Client: The target is an archaeal (DPANN group) stress-response A/B barrel domain-containing protein: MYIHIALFKWKQNVTTAQIKKTLQSIKKLKTKIKGVTSIYCGKNVHKMAKGFTHGAVIIAENKSALTSYRKHVDHIQIAETVIATTKDGLGFDFEDSQI

The starting nanobody, numbered sequentially like the target, is: QVQLQESGGGLVQAGGSLRLSCTYSGQDVVTFRVGWFRQAPGKERETVATIRWVKQKTQYADAVKGRFTISRDNAKDTVYLEMNSLKPEDTAVYYCASLEGYEGFRLRYNWGQGTQVTVSS

Predicted structure:
């Protein structure tokens, strides 16, 4: 099981409505991509976040499914929007296995 | 990391045609745009044509509009530049490049090795 985490730090002029639309679009990818089992998006409720206000977690069956997620045309469109509306971001991938 | 391989360069007479190909391969990288760029001796590298990965929207430098056509083969991960009505001023090294997602949600170009196009009078 492969897990992708994305953390978002938005530009000052980005509205809550724009953020919500982007995160909802990410959630909808679950139904479009084989092998993606879950997508969770939310606002950070922890105070020590270095300005990262939102996150997304994508759970995939295997590495191939996560590759398909990244290369999907709808994901690429969302990523264009994310790049245009964020001032920083963090991607973090791991396999759910023994440490 | 994406690897880019160019082919199709060579020597051609003015008024002639060439087709450049760029084969694109890579894993775990989001590609947003692919394009052709050129650099003549003593000049800076300049954009020739780009094609957006999604919806395949194209853009061209003014100097090549109506003469050059960029296209993408959806089945082969290949981008083409059809060059018609070639002029000596088109003589340059032509580079294929991809605009890719990078750390911090930034963008970075990844470059091919280049292919020489020489247009003789």
């Amino acid at each position: 099981m492969y897990i992708h985490i994305a953390l978002f730090k938005w530009k000052q002029n980005v509205t809550t409505a724009q953020i919500k639309k982007t995160l909802q679009s990410i959630k909808k990818l679950k139904t479009k991509i084989k092998g993606v089992t879950s997508i969770y998006c939310g606002k950070n409720v922890h105070k020590m976040a270095k300005g990262f206000t939102h996150g997304a977690v994508i759970i995939a069956e295997n590495k191939s499914a996560l590759t398909s997620y990244r290369k999907h045309v709808d994901h690429i469109q969302i990523a264009e929007t994310v790049i245009a509306t964020t001032k920083d971001g963090l991607g973090f991938d791991f396999e759910d296995s023994q440490i | 990391q994406v690897q880019l391989q160019e082919s199709g360069g060579g020597l051609v007479q003015a008024g002639g045609s060439l087709r450049l190909s760029c084969t694109y391969s890579g894993q775990d990288v989001v590609t947003f745009r692919v394009g052709w760029f050129r650099q003549a001796p003593g000049k800076e590298r300049e954009t020739v044509a780009t094609i957006r990965w999604v919806k395949q929207k194209t853009q061209y430098a003014d100097a090549v509009k109506g003469r050059f056509t960029i296209s993408r083969d959806n089945a082969k991960d290949t981008v083409y530049l059809e060059m018609n009505s070639l002029k000596p001023e088109d003589t340059a090294v032509y580079y294929c490049a991809s605009l890719e997602g990078y750390e911090g949600f930034r963008l970075r170009y990844n470059w091919g090795q280049g292919t020489q196009v020489t247009v003789s009078s």

Consultant: Every structure and change in binding described here is predicted, not measured.

Client: What happens with binder replacements R to Y at position 52 and V to T at position 54?

Consultant: Predicted binding is far weaker, and no reliable complex emerges. In the parent sequence's CDR2, R52 forms a salt bridge with target E80, and V54 rests on target I76 and Q77. Tyrosine cannot supply that charge, though either replacement could be responsible.

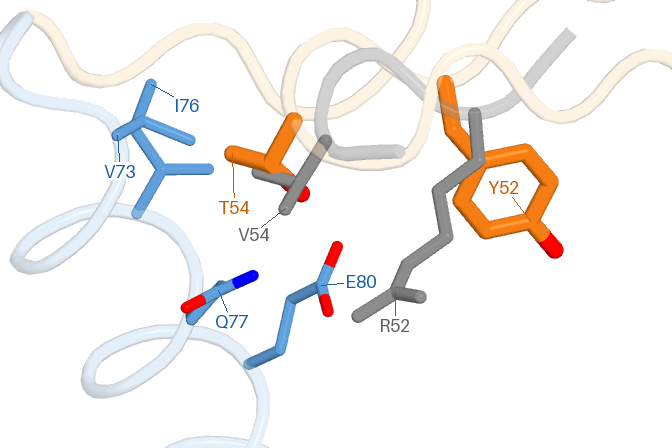
Replacements at positions 52 and 54 near target I76, Q77 and E80, with old side chains gray, new ones orange and target residues blue. Only one of the repeated predictions is pictured each time, with dashes for its possible hydrogen bonds; the text goes by what most predictions agree on, which may be fewer bonds.

Client: And D to G at position 28 with R to G at position 52?

Consultant: This ranks far worse, with no dependable pose. Glycine can replace neither the E80 bridge nor the bridges from CDR1's D28 to target K63 and R70.

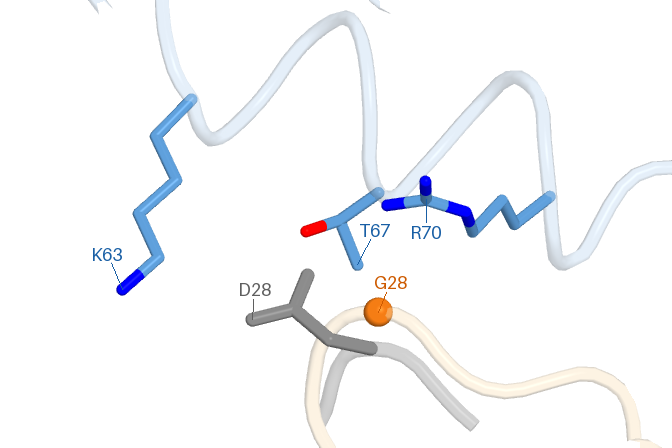
D to G at position 28, with target K63, T67 and R70.

Client: What about Y to T at position 102 and E to P at position 103?

Consultant: The pair is predicted to strengthen binding and becomes the parent sequence. Neither old CDR3 residue has a steady target contact, nor does T102, but P103 gains a backbone hydrogen bond with target G91. Proline may steady the loop against that strand. Binder D28 loses its R70 bridge.

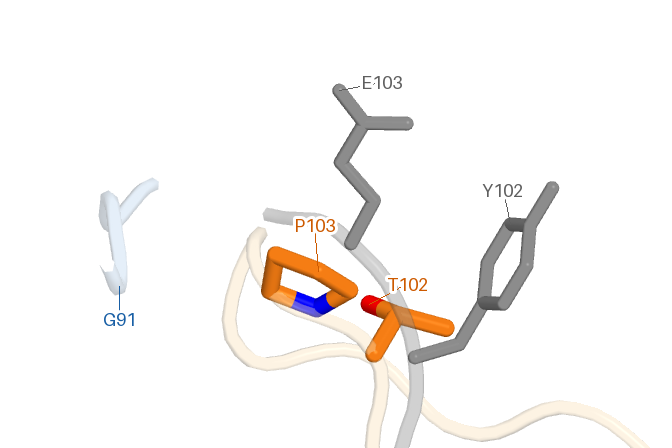
Replacements at positions 102 and 103, with target G91.

Client: F to H at position 32 and F to V at position 105?

Consultant: Predicted binding is much weaker, and placement is uncertain. Binder F32 covers the target's helical I76, A79, E80 and I83, while F105 lies against A6, F8, V82, T86 and G89. Polar histidine and small valine probably suit these largely nonpolar patches poorly.

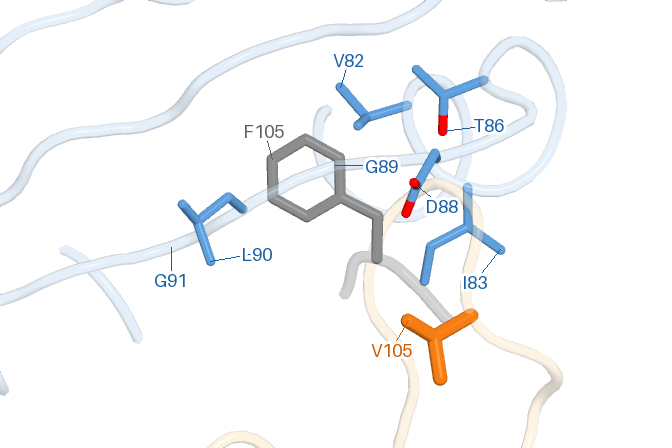
F to V at position 105, overlaid on the earlier pose near target V82, T86 and G89.

Client: How about R to K at position 33 and G to R at position 104?

Consultant: This design ranks better, and both replacements carry forward. Position 33 makes no steady contact either way. G104 only grazes the target, whereas R104 bridges to target D88 and bonds backbone to backbone with G89, plausibly explaining the gain.

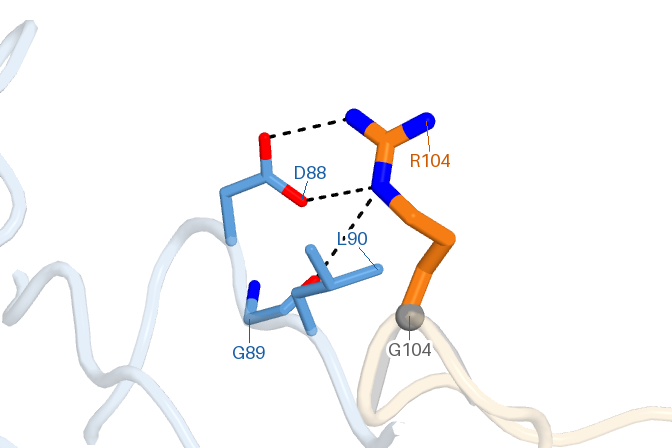
G to R at position 104, with target D88, G89 and L90.

Client: F to N at position 32 and F to Y at position 105?

Consultant: These are predicted to weaken binding greatly, leaving no trustworthy pose. Asparagine gives up the ring covering the target helix, and tyrosine may push a hydroxyl into the nonpolar patch around target F8 and V82.

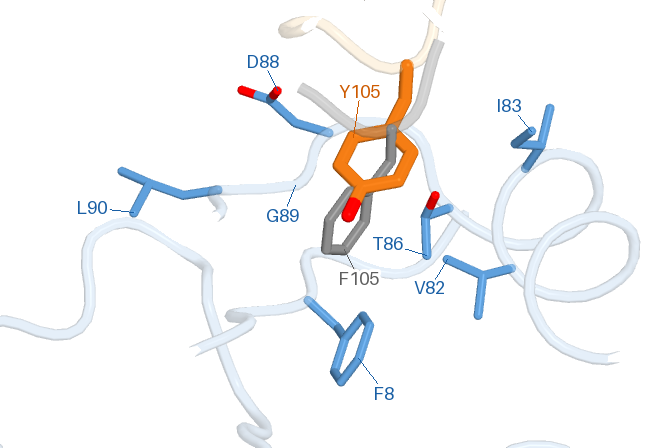
F to Y at position 105, with target F8, V82 and L90.

Client: F to P at position 32 with P to R at position 103?

Consultant: It ranks far worse and cannot be placed confidently. Proline cannot cover the helix as F32 does, while arginine may loosen the backbone that meets target G91.

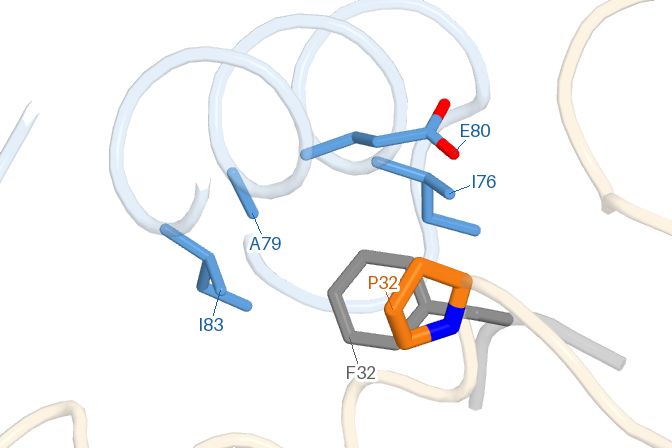
F to P at position 32, with target I76, A79, E80 and I83.

Client: What do D to S at position 28 and F to N at position 105 do?

Consultant: Predicted binding is far weaker. S28 loses the bridge to target K63 and just brushes R70. N105 hydrogen-bonds to target T86, probably poor compensation for phenylalanine's broad packing.

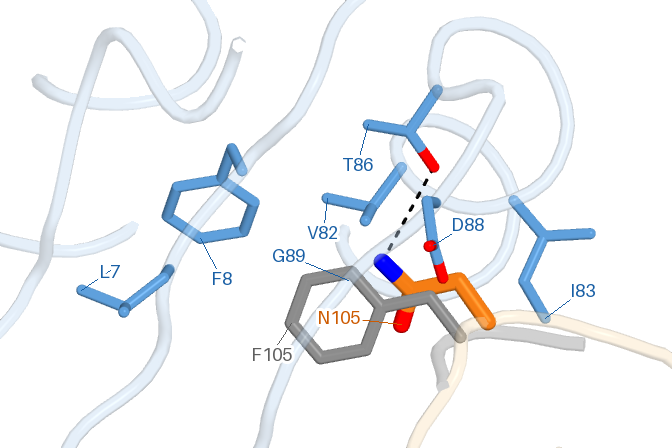
F to N at position 105, with target F8, V82 and T86.

Client: V to I at position 30 and L to Q at position 107?

Consultant: Predicted binding is essentially unchanged, so the parent sequence stays. I30 keeps valine's contacts with target R70 and I76 and adds H75. Q107 leans on target I83, as leucine does.

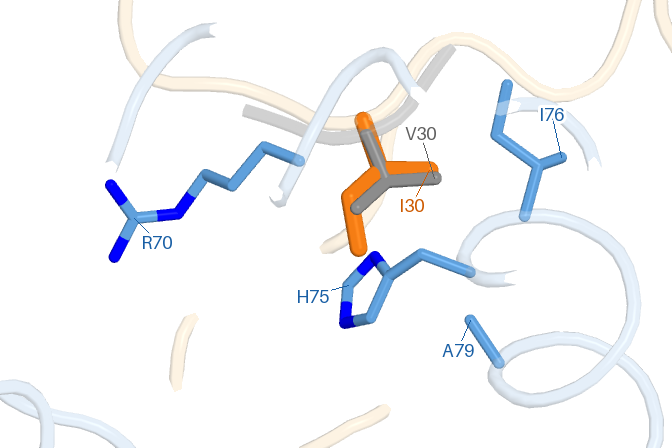
V to I at position 30, with target R70, H75 and I76.

Client: F to W at position 32 and R to M at position 104?

Consultant: The design ranks much worse, with no reliable pose. Tryptophan may be too bulky for F32's place on the helix, and uncharged methionine cannot bridge to target D88.

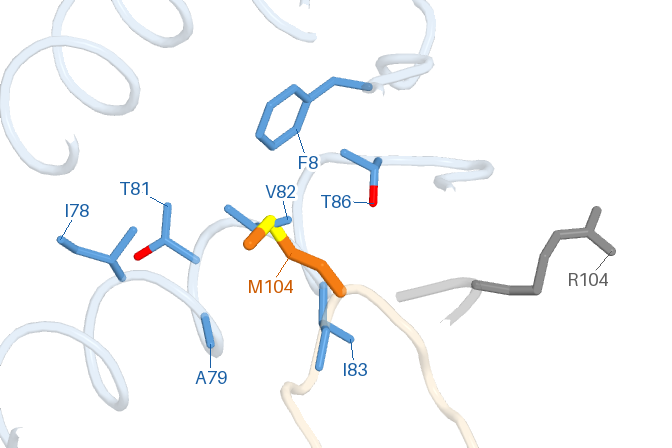
R to M at position 104, overlaid on the earlier pose with target F8, V82 and I83.

Client: And W to I at position 53?

Consultant: This replacement is predicted to strengthen binding and joins the parent sequence. Both side chains pack against target I76, so the contacts leave the gain unexplained.

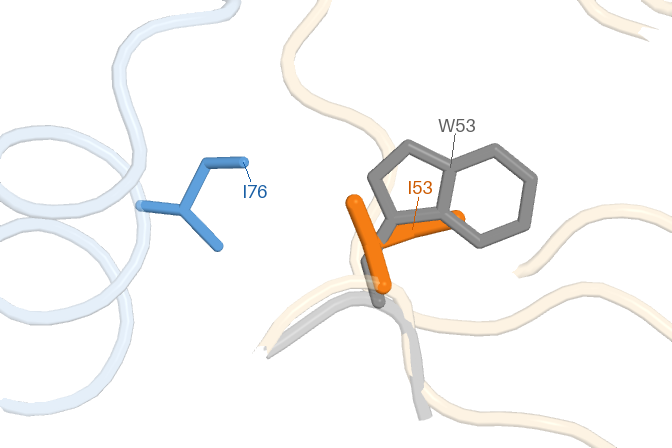
W to I at position 53, with target I76.

Client: P to V at position 103, F to I at position 105 and L to V at position 107?

Consultant: Together they rank far worse. V103 touches target F8 and G89 but loses the G91 bond, and V107 still meets I83. I105 has no steady contact, suggesting that being nonpolar is not enough there.

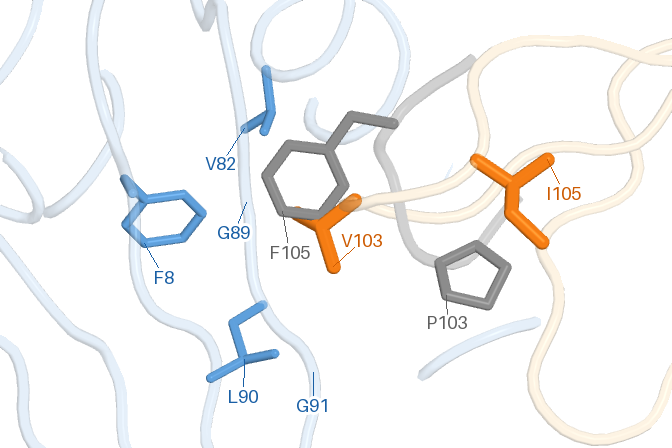
Replacements at positions 103 and 105, with the old binder overlaid on the new pose near target F8, G89 and G91.

Client: V to M at position 54 and R to I at position 106?

Consultant: Predicted binding is weaker. M54 keeps target V73 and Q77 but loses I76. Binder R106 hydrogen-bonds to the backbone of target I83, T86 and K87; isoleucine's side chain cannot, and it loses steady contact.

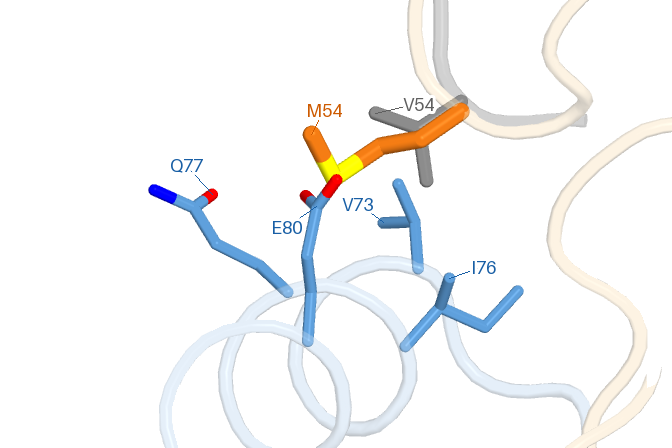
V to M at position 54, with target V73, I76 and Q77.

Client: D to K at position 28 and R to E at position 106?

Consultant: These charge reversals rank worse. K28 loses the bridge to target K63, and E106 merely grazes I83. Glutamate cannot donate the hydrogen bonds that arginine offers backbone carbonyls.

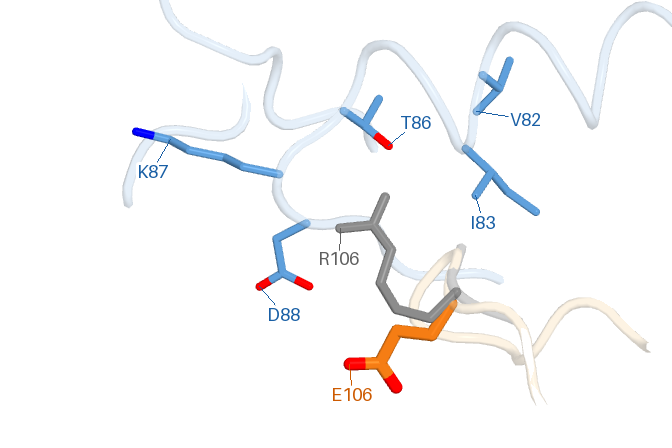
R to E at position 106, with target I83, T86 and K87.

Client: What about D to W at position 28?

Consultant: It ranks about the same and is not kept. Tryptophan trades the K63 bridge for packing against target Y2, K63 and D93, so a negative charge seems optional here.

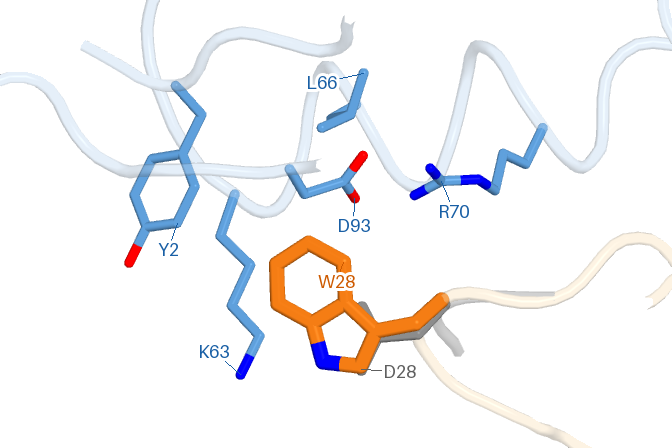
D to W at position 28, with target Y2, K63 and D93.

Client: V to Y at position 30, R to H at position 104 and R to Q at position 106?

Consultant: The combination is predicted to weaken binding sharply. Y30 hydrogen-bonds to target H75 but leaves I76. H104 bonds to target G89's backbone without bridging to D88, and Q106 loses arginine's hydrogen bonds. The new bonds apparently cannot offset these losses.

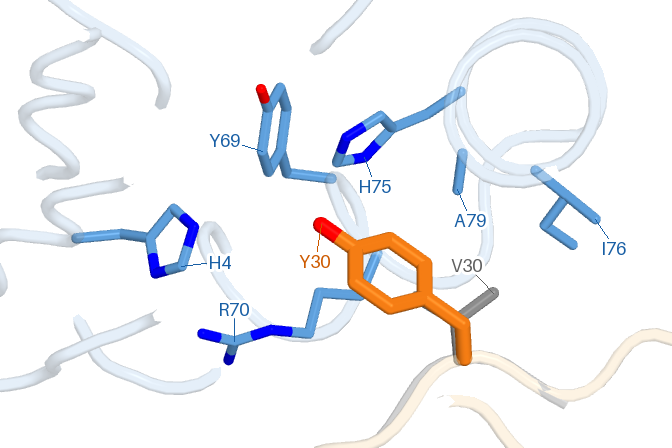
V to Y at position 30, with target R70, H75 and A79.

Client: F to L at position 32 and R to K at position 104?

Consultant: Predicted binding is weaker. Of phenylalanine's target partners, L32 retains only E80. K104 stays positive yet hardly reaches target D88, so shape may matter as well as charge.

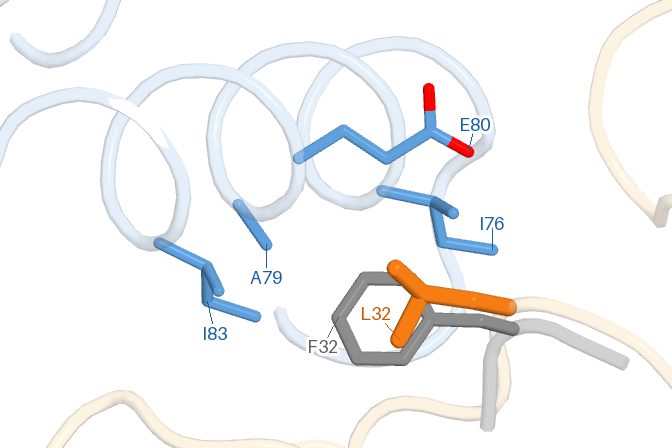
F to L at position 32, with target I76, A79, E80 and I83.

Client: T to I at position 31, V to L at position 34 and V to S at position 54?

Consultant: This ranks better and becomes the parent sequence. Position 31 still skims target I76, and position 34 has no steady contact. S54 gives up target V73 and Q77, keeps I76 and hydrogen-bonds to E80, which may help, though its contribution is not isolated. Binder Q27 gains target K71, while D28 loses its K63 bridge.

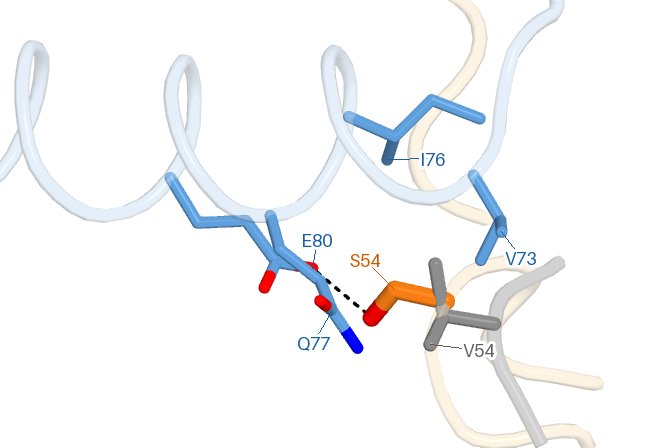
V to S at position 54, with target I76, Q77 and E80.

Client: V to I at position 29 and R to P at position 104?

Consultant: Predicted binding is far weaker. I29 loses a marginal touch on target R70. Proline has neither the charge for target D88 nor a backbone NH, and the G89 bond disappears. Binder P103 also loses its G91 bond, suggesting that CDR3 shifts along the strand.

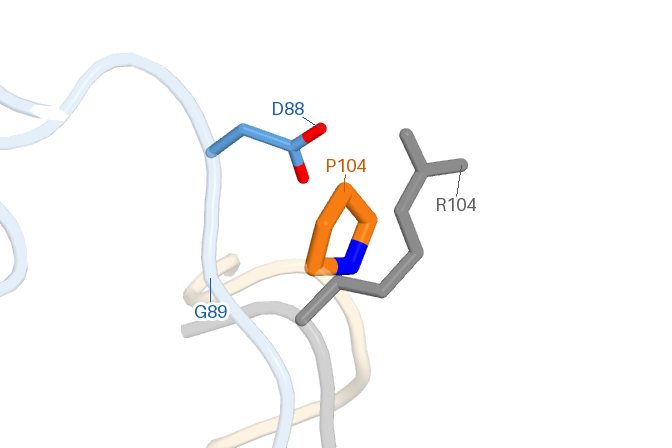
R to P at position 104, with target D88 and G89.

Client: Which design is best overall?

Consultant: The one carrying I31, K33, L34, I53, S54, T102, P103 and R104 ranks far better than the start, with a confidently predicted interface: QVQLQESGGGLVQAGGSLRLSCTYSGQDVVIFKLGWFRQAPGKERETVATIRISKQKTQYADAVKGRFTISRDNAKDTVYLEMNSLKPEDTAVYYCASLEGTPRFRLRYNWGQGTQVTVSS

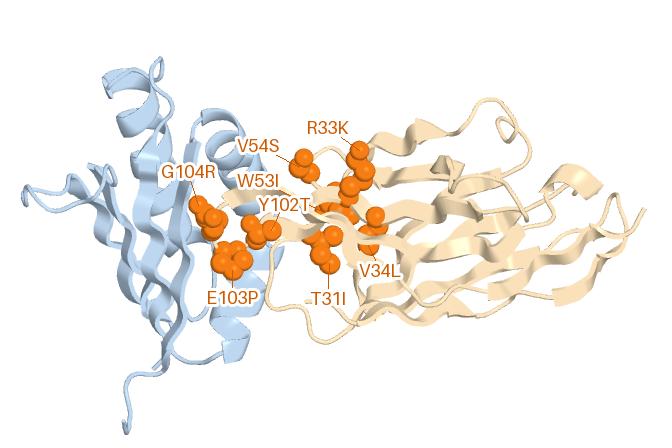
The final complex, with the target pale blue, the binder pale orange and side chains that differ from the start as orange spheres.

Client: What does this target want from a binder?

Consultant: The predictions favor phenylalanine at binder position 32, over the target's I76 to I83 helix, and at 105, against target F8, V82 and L90. They favor arginine at 52 for target E80, at 104 for D88, and at 106 for the backbone around T86. The best design also places P103 against target G91, compact I53 on I76, and a serine hydroxyl at 54 beside E80. Positions 28, 30 and 107 allow some variation.

The predictions argue against smaller, more polar or bulkier substitutes for those phenylalanines, against removing those arginines, and against proline at 104. Those replacements all come in combinations, so the individual cost of each remains an inference.